# Mutating a nanobody against a RelE/ParE family toxin

The starting design was a 114-residue nanobody set against a helical face of its target, a bacterial RelE/ParE family toxin from a type II toxin-antitoxin system.

Target sequence: MFCIFTAQAETDLESIADYIALDNPARALSFVQEIRERCRHIAHAPRGYPLAPEYGEDIRKLPFGNYLILYTLQADDIVILHIPHSARDLPVHS

Starting nanobody, numbered sequentially rather than by an antibody scheme: QVQLVESGGGLVQAGGSLRLSCAASGSTVSDYSMGWYRQAPGKQRELVAAIFRRGNILYADSVKGRFTLSRDNAKNTVYLQMNSLKPEDTAVYYCNVITNSEYWGQGTQVTVSS

Folding the sequences together gives this model.
Amino acid sequence: MFCIFTAQAETDLESIADYIALDNPARALSFVQEIRERCRHIAHAPRGYPLAPEYGEDIRKLPFGNYLILYTLQADDIVILHIPHSARDLPVHS
Amino acid sequence: QVQLVESGGGLVQAGGSLRLSCAASGSTVSDYSMGWYRQAPGKQRELVAAIFRRGNILYADSVKGRFTLSRDNAKNTVYLQMNSLKPEDTAVYYCNVITNSEYWGQGTQVTVSS
């Protein structure tokens, strides 16, 4: 089972790194590594995290710090869709 | 996927200088946070320098003041200028996207003789 980041999820990681690096560049690097490690851990229990229908059909959410890791399952793969900041509204919410 | 090719390594005497190049194709380097890493025999790979998309730069303590990281968007290339080289800088040097370090190229060997 592979953990695949979409182009949007990769862009989210760059935005997270940019934000943290304003004050702490070393922490920006370690935090992104921690996100990727947490995402790989999903493979131990792919259906172990709650469905998040507010973000779409078959989407699950995994909180990590002030962020939410949004993913879905496609065949034998874990697909990371978005990593929004949990305290801010997403651009697509009303 | 961005394709990255390291070059510019070689043999140099202590106190000398080298400039490493990380040329990208398939994507624009300014869209990514880019970094140089190194791995000496028997040691773990370590970050040497990173440049974030907004241009702020992080250096490892061991290279501060001696190494300079820069980005040339016109050439789609990231450079590591290494001055005042020491034998302990001897390693294979790799560039990568610091937010996604799953793939590693062959790197470029830097050997600093005393």

All structures were generated by a model, and the effects on binding were predicted from them, not measured.

In CDR1, Ser33 hydrogen-bonded to target Glu14. In CDR2, Phe52 rested on target Ala17, Ala21, Pro25 and Ala28, while Arg53 formed a salt bridge with target Asp18. In CDR3, Ile98 met target Leu29, and Thr99 and Asn100 hydrogen-bonded to target Glu14 and Glu10, respectively.

Each step mutated the reference, the best design up to that point, and was compared with it.

## Step 1: Ser33→His, Leu58→Met, Asn100→Tyr

In the presence of these mutations, predicted binding was greatly diminished. Ser33 and Asn100 had hydrogen-bonded to target Glu14 and Glu10, and Leu58 had covered target Pro25 and Ala26. Rings may have fitted the small polar sites poorly, but the variant could not be placed reliably, so the cause stayed open.

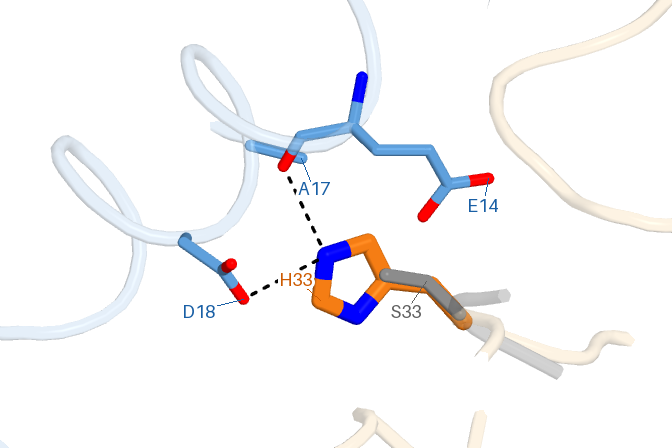
Ser33→His near target Glu14, Ala17 and Asp18, with the old side chain gray, the new one orange and target residues blue. Throughout, dashed lines are the polar contacts of just the one model drawn; the text goes by what most predictions agree on, which may be fewer bonds.

## Step 2: Phe52→Met, Asn100→Met, Glu102→Gly

This combination left the nanobody's predicted hold far looser, with no dependable model of the complex. It removed the Phe52 ring from the target's alanine-rich patch and the Asn100 amide from target Glu10. Glu102 had only grazed target Arg36. The effects could not be separated.

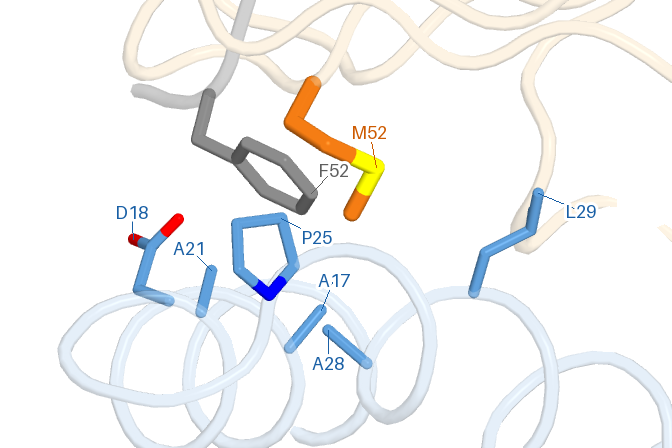
Phe52→Met beside target Ala17, Ala21, Pro25 and Ala28.

## Step 3: Arg53→Asn, Arg54→His, Val97→Tyr

This variant was predicted to bind much worse, and its placement was uncertain. Arg54 and Val97 had been marginal to the interface, whereas Arg53 had paired with target Asp18. Neutral asparagine cannot form that salt bridge, a plausible but unisolated cause.

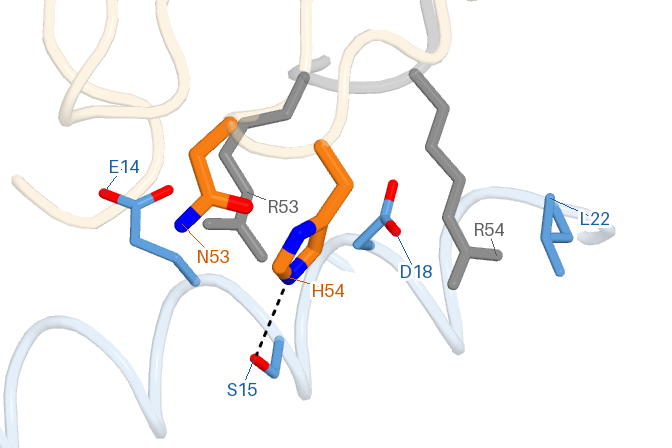
Arg53→Asn and Arg54→His near target Glu14, Ser15, Asp18 and Leu22.

## Step 4: Phe52→Met

With Phe52→Met alone, predicted binding fell sharply, and no trustworthy arrangement emerged. Alanines and proline leave a shallow nonpolar surface on the target, which a flat ring probably covered better than a flexible chain could. This mutation was enough to account for a loss like that in step 2.

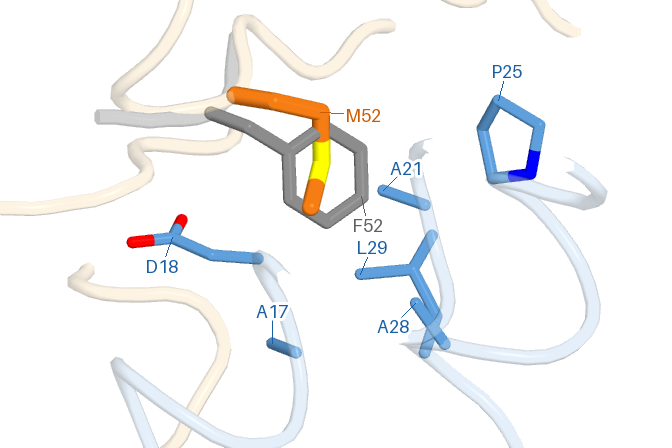
Phe52→Met shown with target Ala17, Ala21, Pro25, Ala28 and Leu29.

## Step 5: Phe52→Leu, Asn56→Leu, Asn100→Gln

These mutations loosened the predicted hold greatly, leaving the binding geometry unresolved. Leu56 could not reproduce the Asn56 hydrogen bond to the backbone of target Ala21, and Gln100 lengthened the side chain that had met target Glu10. Given step 4, losing the Phe52 ring was a reasonable suspect.

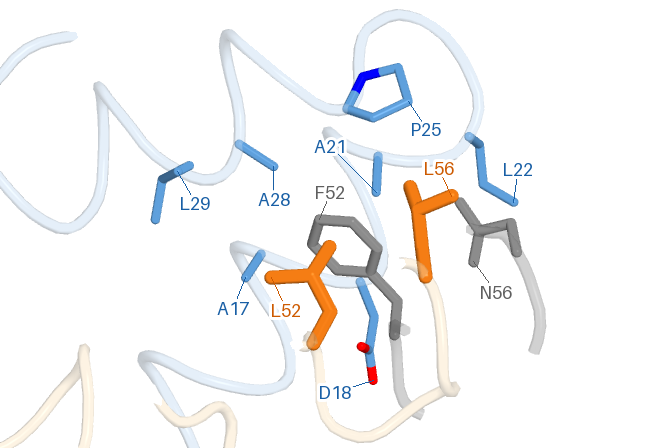
Phe52→Leu and Asn56→Leu near target Ala21, Leu22 and Pro25.

## Step 6: Ser33→Thr, Phe52→Trp, Thr99→Asp

The prediction for this variant was much weaker binding, without a credible docked position. Ser33 and Thr99 had both hydrogen-bonded to target Glu14, which would be expected to repel Asp99. Thr33 and Trp52 also added bulk, so no single mutation could be blamed.

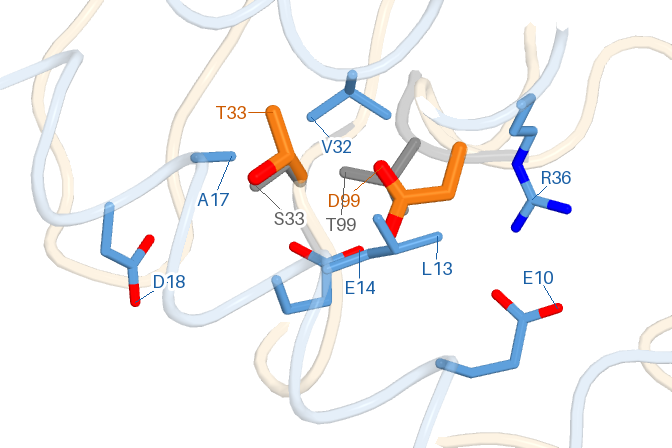
Thr99→Asp and Ser33→Thr, with the variant laid onto the earlier design's pose, near target Glu10, Glu14 and Arg36.

## Step 7: Tyr32→His, Arg54→Leu, Asn56→Ile

In the presence of these mutations, predicted binding was enhanced, and the variant became the reference. Ile56 traded a hydrogen bond to the backbone of target Ala21 for nonpolar contact with target Ala21, Leu22 and Pro25. Leu54 settled against target Asp18, which Arg54 had only brushed, while His32 stayed peripheral. Fuller coverage of the hydrophobic patch was a likely explanation, though no mutation was tested alone.

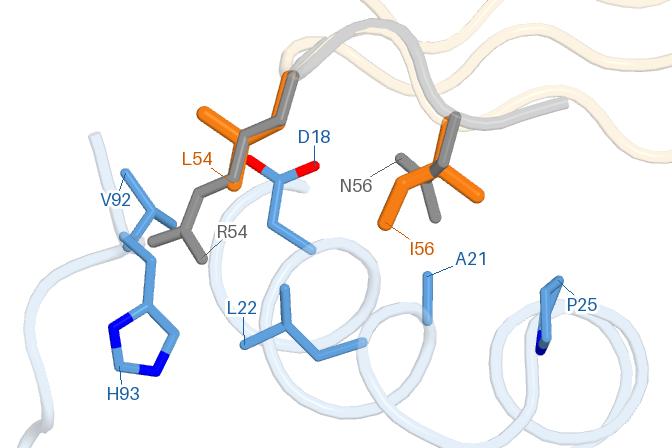
Asn56→Ile and Arg54→Leu beside target Asp18, Ala21, Leu22 and Pro25.

## Step 8: Ile98→Leu

Ile98→Leu left the predicted hold looser than that of the new reference. Leucine still touched target Leu29, but Phe52 lost contact with target Ala17, and Asn100 lost its hydrogen bond to target Glu10. Moving the side chain's branch point may have shifted how the nanobody sat.

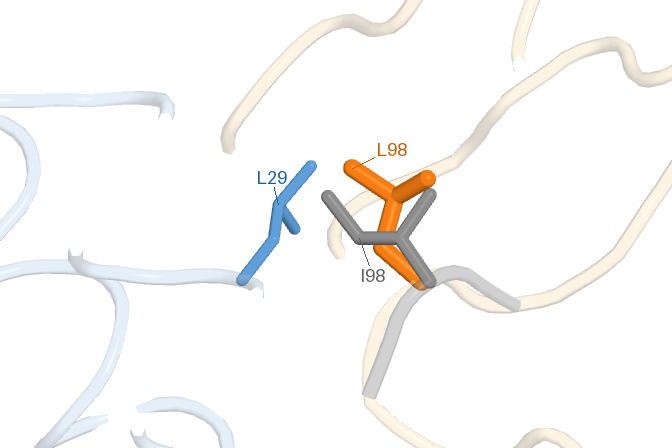
Ile98→Leu next to target Leu29.

## Step 9: Asp31→Thr, Leu54→Met, Leu58→Val

This variant was predicted to bind less well. Met54 reached target Leu22 as well as Asp18, while the shorter Val58 kept target Pro25 but exchanged Ala26 for Leu29. Position 31 remained at the fringe. The contacts did not clearly explain the decline.

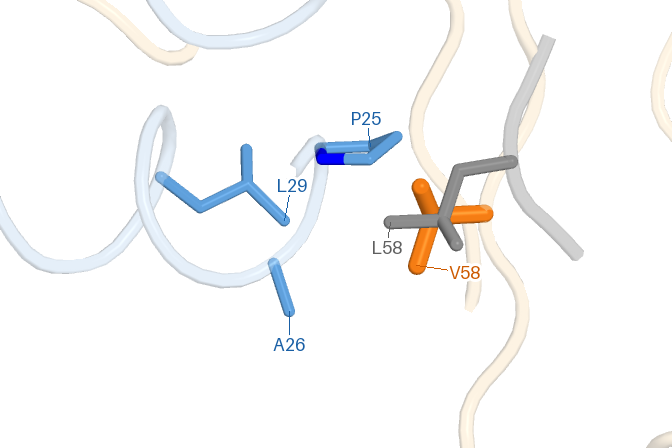
Leu58→Val near target Pro25, Ala26 and Leu29.

## Step 10: Arg53→His, Ile98→Tyr, Asn100→Asp

With these mutations, predicted binding dropped steeply, and the complex could not be modelled with confidence. In the reference, Arg53 hydrogen-bonded to target Ser15 besides pairing with Asp18, roles that a shorter, mostly neutral histidine would struggle to fill. Tyr98 added bulk by target Leu29, and Asp100 put an acid where target Glu10 had been the partner. Any of these could have contributed.

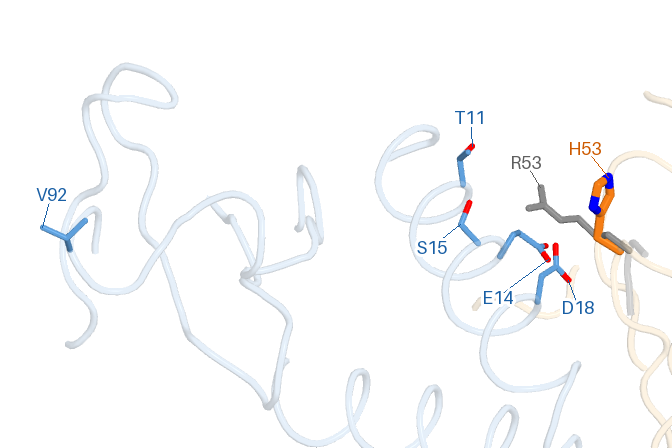
Arg53→His near target Glu14, Ser15 and Asp18.

## Step 11: Ser33→Phe

Ser33→Phe made the predicted hold far looser. The ring reached target Ala17 and Leu29 but gave up the serine's hydrogen bonding to target Glu14, which His32 and Arg53 engaged instead. Arg53 lost its bond to target Ser15, Leu58 left target Ala26, and Asn100 left target Arg36. The bulk seemed to have unsettled the wider interface.

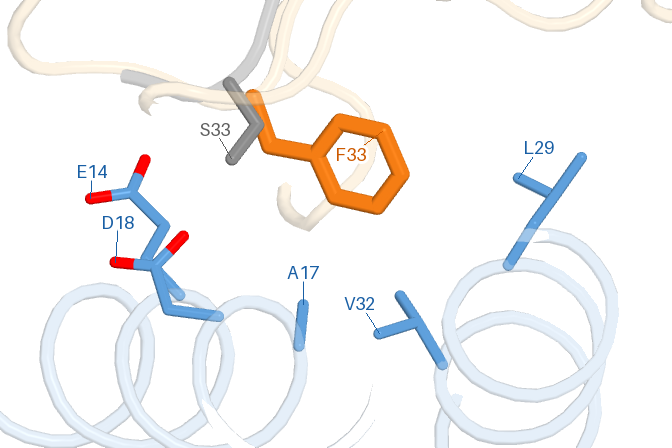
Ser33→Phe among target Glu14, Ala17 and Leu29.

## Step 12: Asp31→Tyr

This variant was predicted to bind about as well as the reference, which was retained. Like aspartate, tyrosine had only glancing contact with target Glu14, so charge and size probably mattered little here.

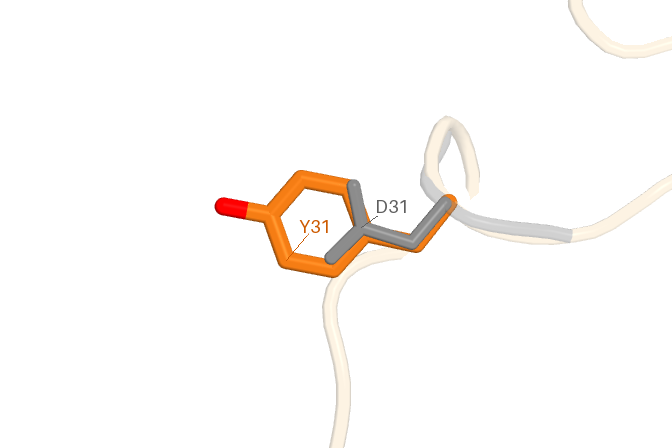
Asp31→Tyr, with no target residue close enough to be drawn.

## Step 13: Asp31→Tyr, Ser33→Asp, Thr99→Leu

In the presence of this set, predicted binding was strongly diminished. Asp33 brought negative charge close to target Glu14 and Asp18. Leu99 added contact with target Ala17 but lost the hydrogen bond to Glu14, and Arg53 loosened its contacts with the same helix. Since Asp31→Tyr alone had made little difference, the other two mutations were the likelier causes.

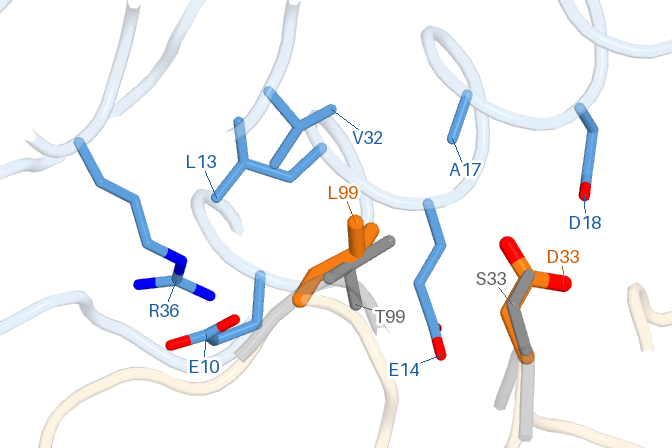
Thr99→Leu and Ser33→Asp around target Glu14, Ala17, Asp18 and Val32.

## Step 14: Arg53→Met

Arg53→Met left the predicted hold looser. Methionine kept contact with target Glu14 and a backbone hydrogen bond to Asp18, but lost the salt bridge and the bond to target Ser15. A new contact between Leu54 and target Leu22 did not compensate. This suggested that arginine's charged tip mattered, beyond its long stem.

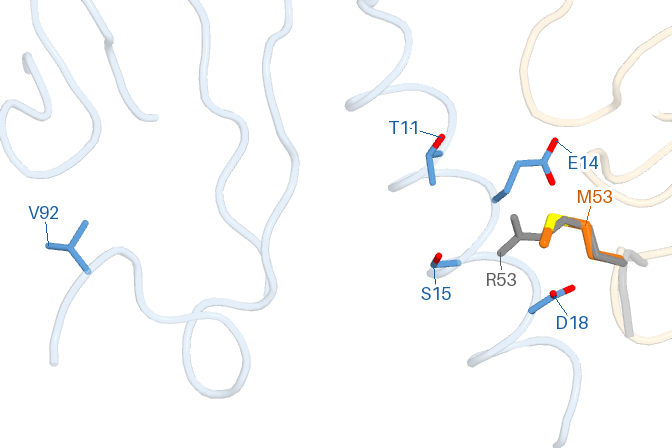
Arg53→Met beside target Glu14, Ser15 and Asp18.

## Step 15: Leu54→Ile

The Leu54→Ile variant was predicted to bind better and became the reference. Isoleucine stayed against target Asp18 and also reached Leu22, although Thr99 lost contact with target Leu13. Met54 had reached Leu22 too, in a weaker variant with other mutations, so the gain may have owed as much to isoleucine's branched shape as to that contact.

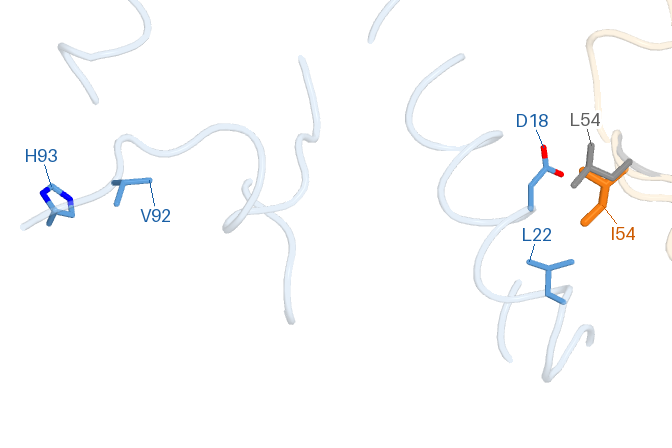
Leu54→Ile against target Asp18 and Leu22.

## Step 16: Ser33→Asp, Leu58→Ile, Ile98→Leu

With these mutations, predicted binding was much reduced. Asp33 kept a backbone hydrogen bond to target Glu14 but again placed like charge near Glu14 and Asp18. Ile58 lost target Ala26, and Leu98, already unfavorable alone, stayed on target Leu29. His32 gained a bond to target Glu14, while Arg53 lost its bond to Ser15 and Ile56 left Leu22. Repulsion and poorer fit probably combined.

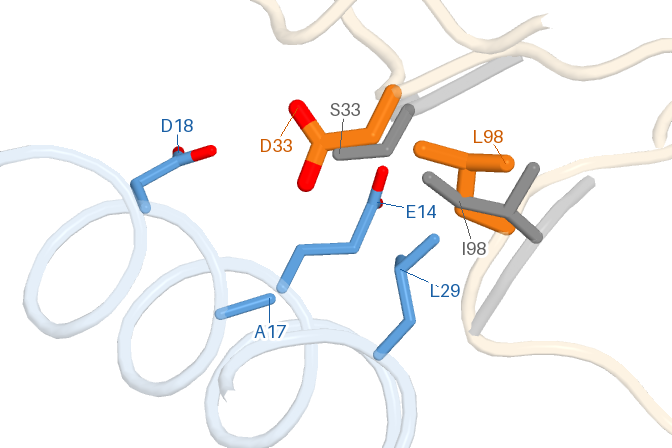
Ser33→Asp and Ile98→Leu near target Glu14, Asp18 and Leu29.

## The resulting design

The best design came from step 15 and differed from the start by Tyr32→His, Arg54→Ile and Asn56→Ile. It was predicted to bind far better than the starting nanobody, with moderate confidence in the modelled interface.

Final sequence: QVQLVESGGGLVQAGGSLRLSCAASGSTVSDHSMGWYRQAPGKQRELVAAIFRIGIILYADSVKGRFTLSRDNAKNTVYLQMNSLKPEDTAVYYCNVITNSEYWGQGTQVTVSS

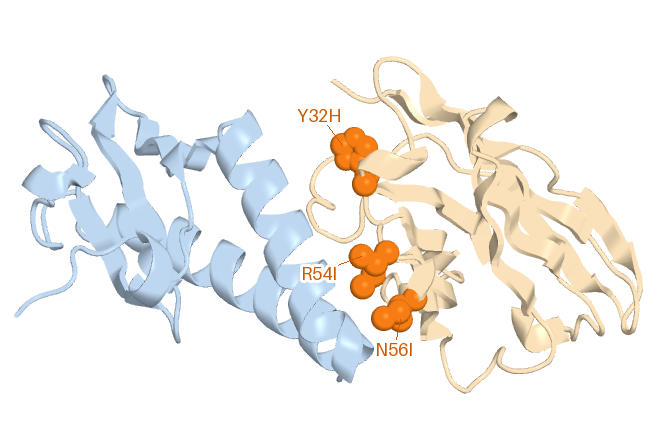
The whole final complex, with the target pale blue, the nanobody pale orange and side chains that differ from the start as orange spheres.

## What this target wants from a binder

Along the target's acidic stretch of Glu10, Glu14 and Asp18, the predictions favored hydrogen-bond donors and positive charge. That meant a small serine at nanobody position 33 and arginine at 53. Thr99 and Asn100 supplied further hydrogen bonds, though neither was mutated alone.

Over the target's nonpolar surface from Ala17 to Leu29, the predictions favored a phenylalanine ring at 52 and branched hydrophobic side chains around it: isoleucine at 54, 56 and 98, and leucine at 58. The evidence for 56 and 58 came only from combined mutations. Position 31 tolerated tyrosine without benefit.

The predictions argued against bulk at 33, acidic residues facing the target's acids, and removing the ring at 52 or the charge at 53. Even among similar side chains, shape counted: isoleucine was predicted to outperform leucine at both 54 and 98.